# Fitting a helical minibinder to an Hpt domain

How can a small protein cover a greasy surface without stranding the polar groups scattered across it? This site on the Hpt domain-containing protein from Maritalea mixes leucines and exposed helical backbone with histidines, arginines and glutamates. Burying the hydrocarbon is generally favorable, but polar groups that lose their water need new partners.

Target sequence: MANAASRVVQKSTGHTSEGHERWIDLVFLGRQTMGNKSLEIEILKLFRSQLDIHLSQLAHLEDDTQLRVRLHTIKGAAHGVGAIEVGQLAAKAEKELLDTGHVQPSAMNRLRYAVQQTSDFIGELLTTK

Starting binder sequence: MSEEEKIERLLEEIERDALEVVKEMFKIVERSLSERGEEVTEEHLRFPDEYYKGMKKSAEELIEELRRRMRRR

Here is the predicted structure of the unmutated complex.
Amino acid sequence: MANAASRVVQKSTGHTSEGHERWIDLVFLGRQTMGNKSLEIEILKLFRSQLDIHLSQLAHLEDDTQLRVRLHTIKGAAHGVGAIEVGQLAAKAEKELLDTGHVQPSAMNRLRYAVQQTSDFIGELLTTK
Amino acid sequence: MSEEEKIERLLEEIERDALEVVKEMFKIVERSLSERGEEVTEEHLRFPDEYYKGMKKSAEELIEELRRRMRRR
């Protein structure tokens, strides 16, 4: 069975003012929800709320186990809905933690930024519909 | 807490989080279709089902990698 969380090819189209498929690959998500737009909207609402929870939990970590849980969960959730950049950055941070026992602040900052941008992007999508 | 106990708790927490999300997804599917007068089919449940299977498989892979690294020390 092909895993929908497998690598999604990033499209480089140039200009950023037209929206960013790197935050959510809507073609992928639409395929996964079989074109059911109502379901797609509700899944995006759920994912956005989960991103807000993840950001809060990343700010209040107590130990490395909690960090591993959080990074793994973010990675898997992102891959499930097509959140390419969040998924890639969470995976890189998870690998750094596995390899070195630490995650550099810059890697965490990039992840937090992508999570915030993705949440904002979803919010914009929901208000234009 | 031993390292094996930390790994077991890691798996438990990941699975618990994944189940909560999947339960919300099932509720969303049922509500969305009921509001449209549509019945839930197995195709509608494919997304949450594949989401859960993917989260579970990746959690198992992470756990195996952590155990492998502990033995290679």

All structures and binding changes here are a computational model's predictions, not experimental observations.

The binder has 73 residues. Its first helix runs from target V69 and R70 past L46 to S38, and its second returns by way of target M34, G80 and H72 to L98. Each design is made from, and compared with, the best so far, called the incumbent.

## L62Y

Q: What happens when binder L62, in the second helix, becomes tyrosine?

A: The predicted effect is positive. Leucine rests against target H72 and L98. Tyrosine keeps those partners, reaches target E94 and hydrogen-bonds to target R68. A ring with a polar tip probably suits this boundary between hydrocarbon and charge. L62Y is carried forward.

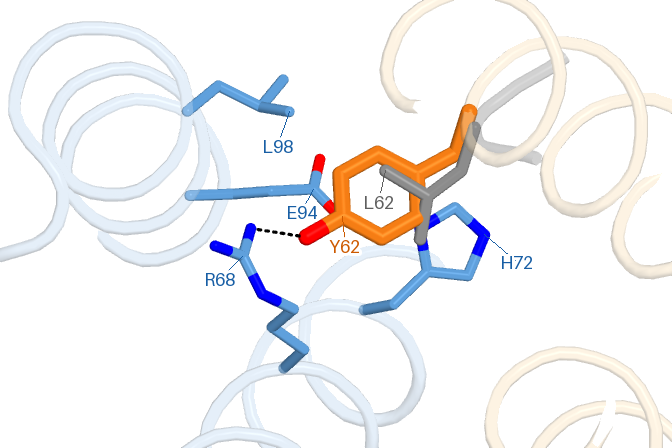
L62Y beside target R68, H72, E94 and L98, with the old side chain gray, the new one orange and target residues blue. Only one of the repeated predictions is pictured each time, with dashes for its possible hydrogen bonds; some don't hold up in repeat predictions, and the text doesn't count them.

## E24Q+S58T+A59G

Q: How does the binder fare with E24Q in its first helix and S58T+A59G in its second?

A: Together they have a negative predicted effect, so the incumbent stays. Binder Q24 still touches target L46, while T58 and the G59 backbone retain hydrogen bonds to target H72. Elsewhere, binder E65 gains target L98, but binder I14 loses target V69, binder F47 loses target L29, and binder R69 loses its bond to the target L98 backbone. Glycine may loosen the helix, though this design cannot assign the blame.

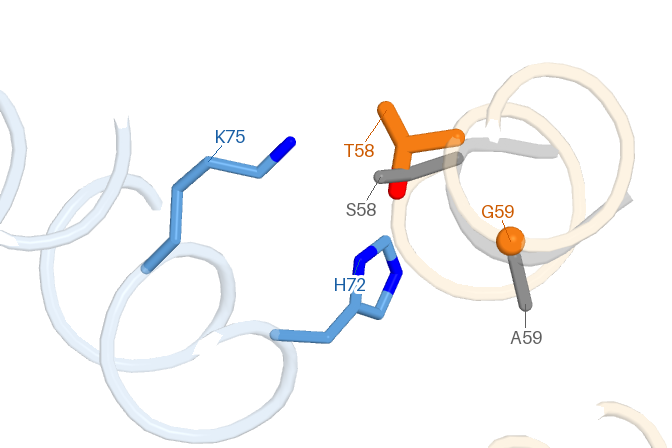
S58T+A59G with target H72 and K75.

## F47W

Q: What does the larger aromatic ring of F47W do in the second helix?

A: Its predicted effect is negative, and it is dropped. Phenylalanine nestles among target L29, Q32, I43 and G80. Tryptophan keeps target I43 and hydrogen-bonds to the G80 backbone, but gives up L29 and Q32. Binder S32 and Y51 gain contacts, while binder M25 loses target I43. In this setting, the new bonding apparently fails to repay the disturbed packing.

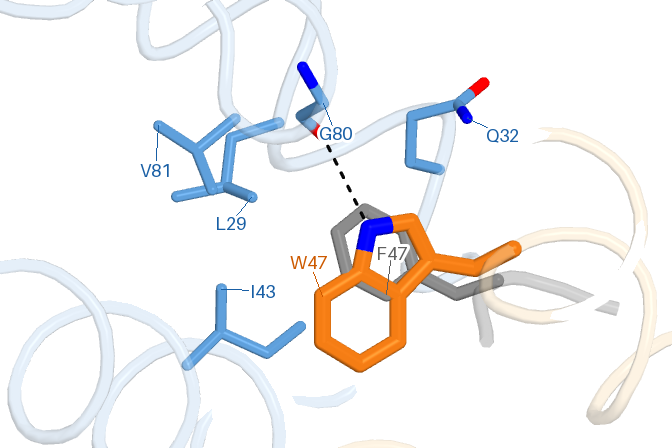
F47W among target L29, Q32, I43, G80 and V81.

## E13L+Y62T

Q: What follows from pairing E13L in the first helix with Y62T in the second?

A: The predicted effect is strongly negative, and the incumbent stands. Binder position 13 touches target V69 either way. Binder T62 hydrogen-bonds to target E94 but lacks tyrosine's bond to target R68 and its cover over H72 and L98. Losing the ring is the likelier cause, although neither swap is tested alone.

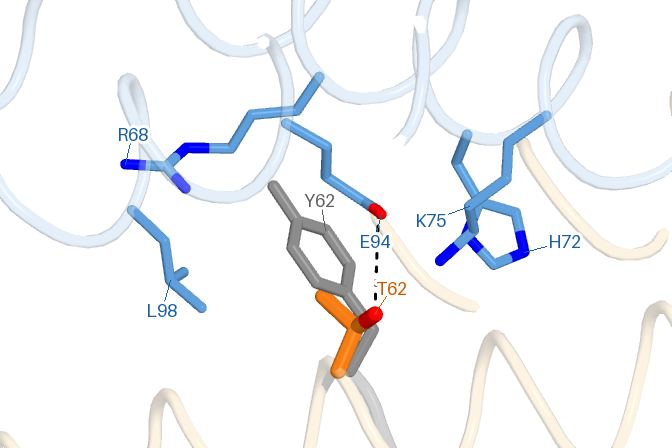
Y62T with target R68, H72, K75, E94 and L98.

## V29I+F47W

Q: How does F47W behave when the first helix also carries V29I?

A: The pair is predicted to be about neutral and is not kept. Binder V29 only grazes target L39, whereas isoleucine settles against it. Binder W47 now contacts target L29, Q32, T33, I43, G80 and V81, and bonds to the G80 backbone. Compared with F47W alone, V29I recovers the loss, perhaps by changing how the helices sit. Even this broader packing does not beat the incumbent.

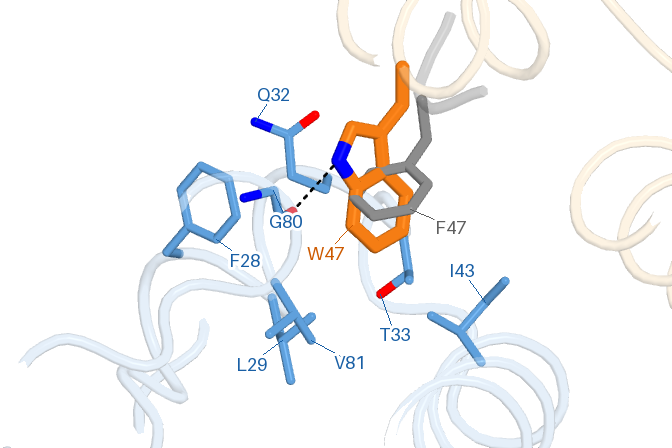
F47W with target F28, L29, Q32, T33, I43, G80 and V81.

## D17Q+F47S+A59L

Q: What is the result of D17Q in the first helix with F47S+A59L in the second?

A: The prediction is strongly negative, and the swaps are discarded. The binder cannot be placed reliably, so its new contacts are unknown. In the incumbent, D17 forms a salt bridge with target R70, F47 sits by target I43 and G80, and the A59 backbone bonds to target H72. Lost charge, a missing ring or crowding could each contribute.

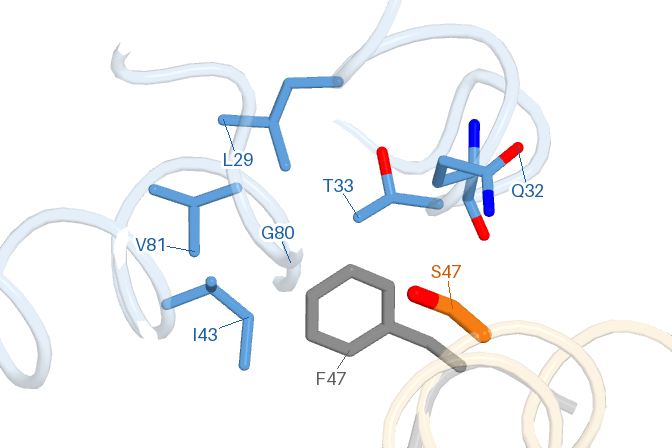
F47S laid onto the earlier design's pose, with target L29, Q32, T33, I43, G80 and V81.

## L66Y

Q: Binder L66 lies a helical turn beyond Y62; what does tyrosine do here?

A: It has a large negative predicted effect, and leucine stays. Both side chains lie against target R68 and L98, and tyrosine adds a hydrogen bond to that arginine. The contacts do not explain the loss, a reminder that an extra hydrogen bond guarantees nothing.

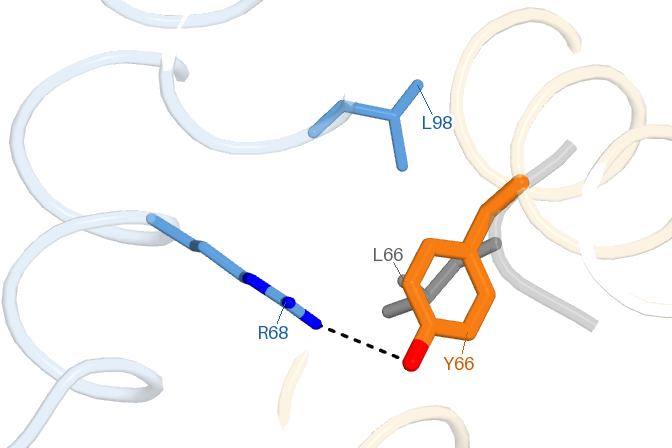
L66Y beside target R68 and L98.

## E24Q

Q: What does E24Q, midway along the first helix, do by itself?

A: Alone, its predicted effect is negative, so glutamate is retained. Either side chain touches target L46, leaving no visible explanation. The charge may matter over longer distances or within the binder's own helix. This swap could also account for the loss with E24Q+S58T+A59G.

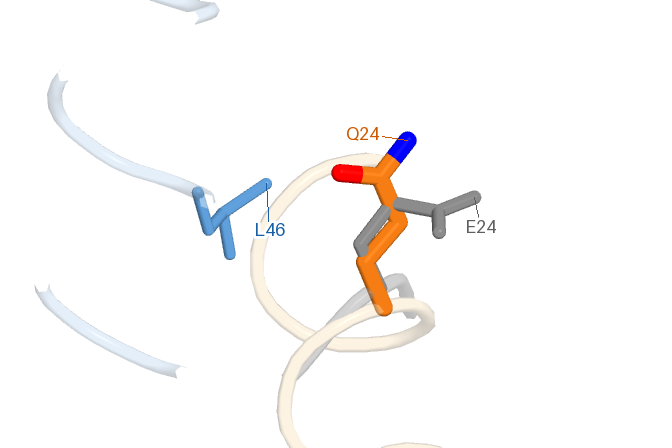
E24Q beside target L46.

## E13L+D17E+G54Y

Q: How do E13L+D17E in the first helix combine with G54Y in the second?

A: The predicted effect is positive, making this the incumbent. Binder L13 stays on target V69. Binder E17, a methylene longer than aspartate, keeps the salt bridge to target R70 and adds a hydrogen bond to T73. Binder Y54 reaches target G76 and H79, where glycine has no lasting contact, though binder M25 loses target I43. Greater reach plausibly helps, but the credit belongs to the set.

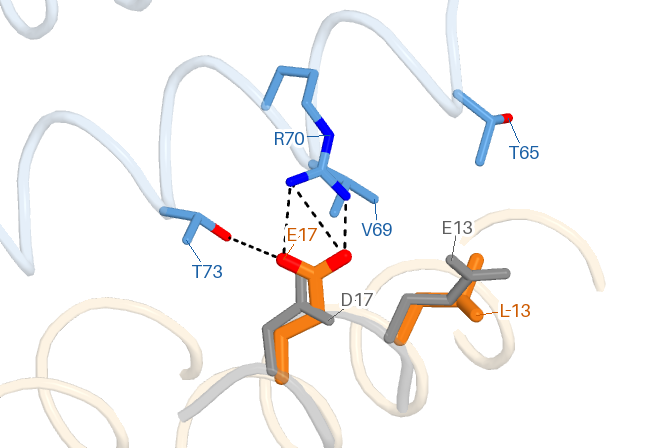
D17E and E13L with target T65, V69, R70 and T73.

## I28N

Q: What if binder I28, in the first helix, becomes polar asparagine?

A: The predicted effect is roughly neutral, and the swap is left behind. Isoleucine leans on target E42 and L46, which asparagine only skims. A new hydrogen bond between binder H44 and target N36 may offset the lighter packing.

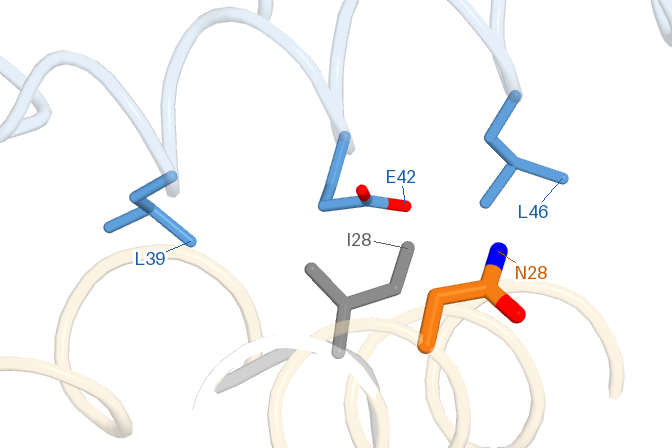
I28N with target L39, E42 and L46.

## E65Y

Q: What comes of E65Y, toward the end of the second helix?

A: A strongly negative effect is predicted, and the incumbent holds. Tyrosine contacts target L98, as glutamate does. Binder R69, however, loses its packing against that leucine, while also leaving the like charge of target K95. The ring may displace this arginine, although that hardly establishes why the loss is so large.

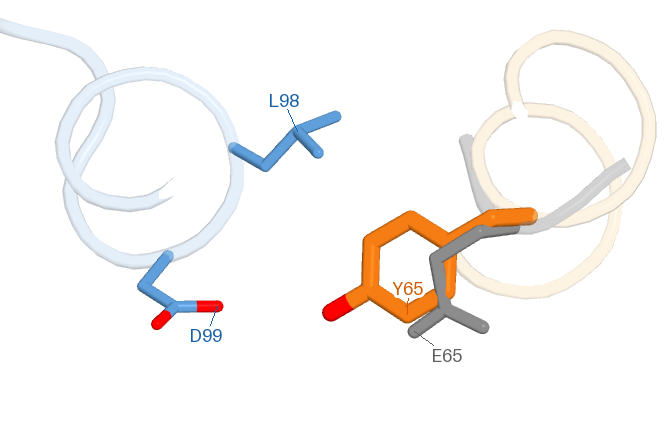
E65Y beside target L98 and D99.

## I28L

Q: How does the first helix respond to I28L, which moves a side-chain branch?

A: The predicted effect is again about neutral at this position, so isoleucine remains. Leucine meets the same target residues, E42 and L46. Together with I28N, this suggests that exact shape matters little here.

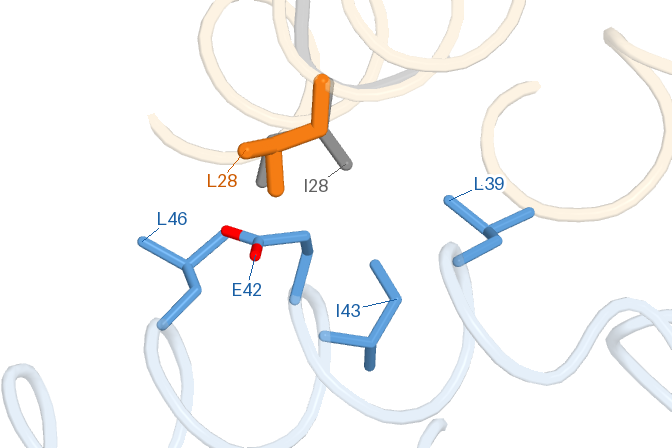
I28L with target L39, E42, I43 and L46.

## S32T+F47H+L66F

Q: What happens with S32T in the first helix and F47H+L66F in the second?

A: Their predicted effect is strongly negative, and none is kept. No dependable binding arrangement emerges, so only the old contacts offer clues. Binder S32 bonds to target S38, binder F47 occupies the largely nonpolar patch around target I43, and binder L66 meets target R68 and L98. A more polar ring at 47 or a bulkier residue at 66 would fit earlier losses, but neither is isolated.

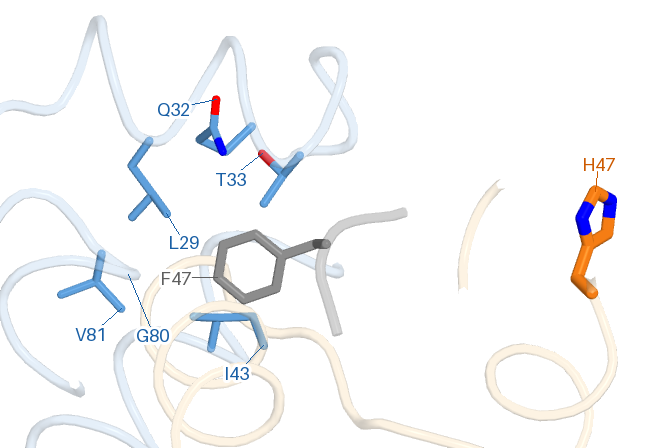
F47H laid onto the earlier design's pose, with target L29, Q32, T33, I43, G80 and V81.

## S32V+R36Q

Q: What do S32V+R36Q do at the far end of the first helix?

A: They have a positive predicted effect, and both join the incumbent. Binder V32 trades serine's hydrogen bond to target S38 for packing against S38, L39 and E42. Binder Q36 hydrogen-bonds to target N36 and S38, whereas arginine has no stable target partner. Binder I28 also gains target I43. The swaps may be complementary, with valine covering the surface and glutamine taking over the polar role.

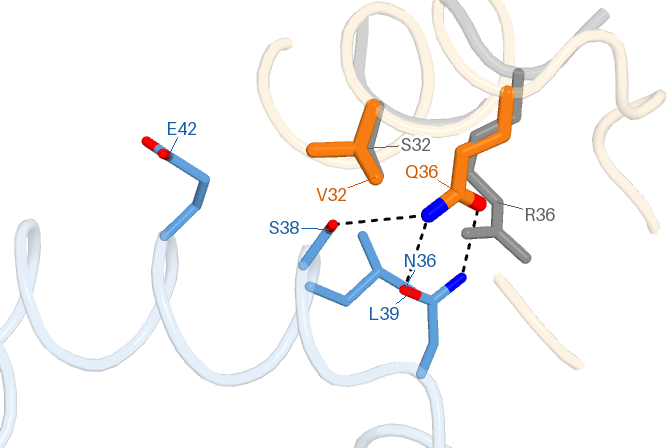
S32V+R36Q with target N36, S38, L39 and E42.

## E38I

Q: What is the effect of E38I, in the loop joining the binder's helices?

A: It is predicted to be essentially neutral and is not adopted. Neither side chain makes a persistent contact with the target, which probably explains the indifference to such different chemistry.

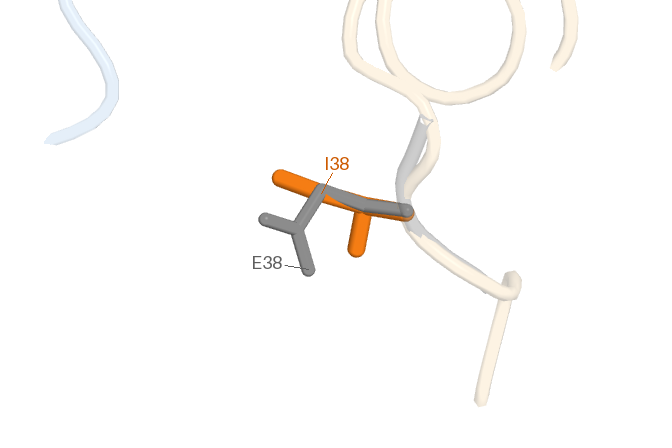
E38I, with no target residue near enough to draw.

## V21L+M55I

Q: How does V21L in the first helix fare alongside M55I in the second?

A: The predicted effect is negative, leaving the incumbent in place. Binder V21 merely brushes target L46 and Q50, while leucine engages both, plus A77. Binder I55 stays on target G76. Binder Y51 and A59 gain packing, but Y62 no longer rests against target R68. Added bulk or branching may shift the helices at a cost elsewhere, though the swaps' separate roles are unknown.

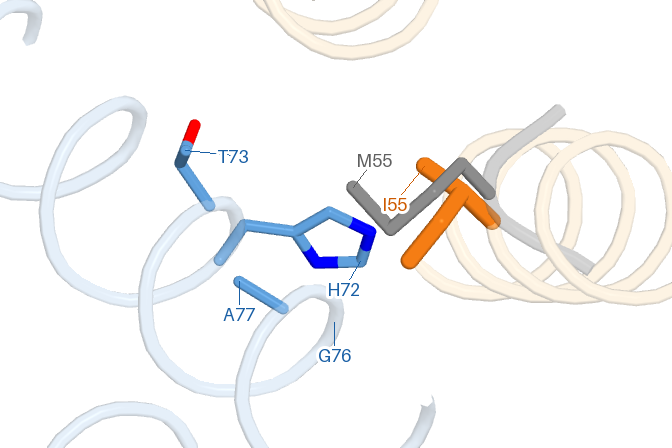
M55I with target H72, T73, G76 and A77.

## V21I

Q: What if binder V21 instead becomes isoleucine, with no other swap?

A: The prediction is close to neutral, and valine stays. Isoleucine adds target T73 to valine's neighbors, target L46 and Q50, but all remain glancing contacts. The extra carbon seems to bury little surface.

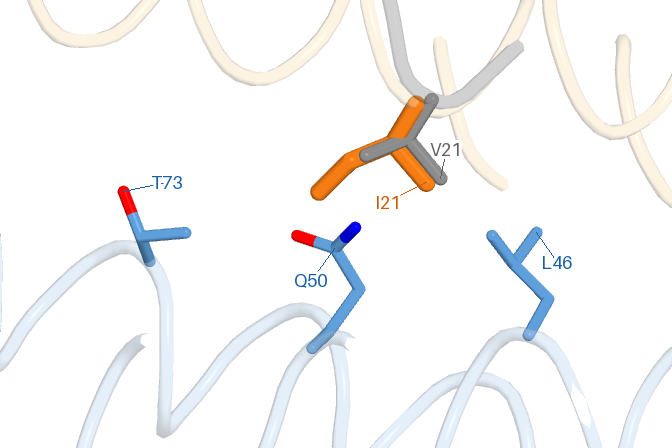
V21I with target L46, Q50 and T73.

## E65L

Q: What does leucine do in place of binder E65, in the second helix?

A: Its predicted effect is about neutral, so the incumbent is unchanged. Leucine keeps the contact with target L98, and binder R69 gains a hydrogen bond to the target D99 backbone. Since the charge appears dispensable, the loss with E65Y more likely reflects tyrosine's size or shape.

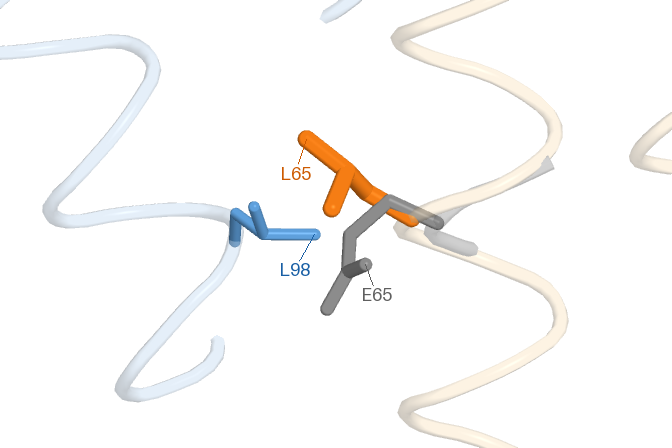
E65L beside target L98.

## E13L+D17E+S32V+R36Q+G54Y+L62Y

These swaps make up the best design overall. Relative to the start, their predicted effect is strongly positive, and the interface is modelled with confidence.

Final binder sequence: MSEEEKIERLLELIEREALEVVKEMFKIVERVLSEQGEEVTEEHLRFPDEYYKYMKKSAEEYIEELRRRMRRR

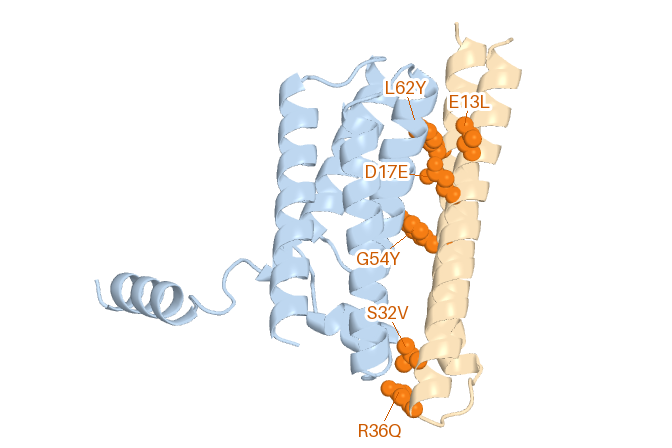
The whole final complex, with the target pale blue, the binder pale orange and side chains that differ from the start as orange spheres.

## What this target wants from a binder

The predictions favor nonpolar packing bordered by polar groups long enough to reach their partners. On the binder's second helix, that means phenylalanine at 47 against target Q32, I43 and G80, and tyrosine at 62 spanning target R68, H72, E94 and L98. Binder S58 and the A59 backbone bond to target H72, binder L66 covers target L98, and binder R69 pairs with target D99.

On the first helix, the favored design sets aliphatic residues at 10, 13 and 14 around target V69 and an acid at 17 facing target R70, and keeps glutamate at 24. Binder L13 and E17 are supported as a group with Y54, which lies on target H79. Likewise, a small hydrophobic residue at binder 32 and an amide at 36 are supported as a pair.

The predictions argue against tyrosine at binder 65 or 66, glutamine at 24, and tryptophan alone at 47. Combinations that put serine or histidine at 47, or threonine at 62, fare especially poorly. Binder positions 28 and 38 tolerate the swaps tried without benefit. Added contacts alone are a poor guide to predicted affinity, so each should be weighed against what the rest of the interface gives up.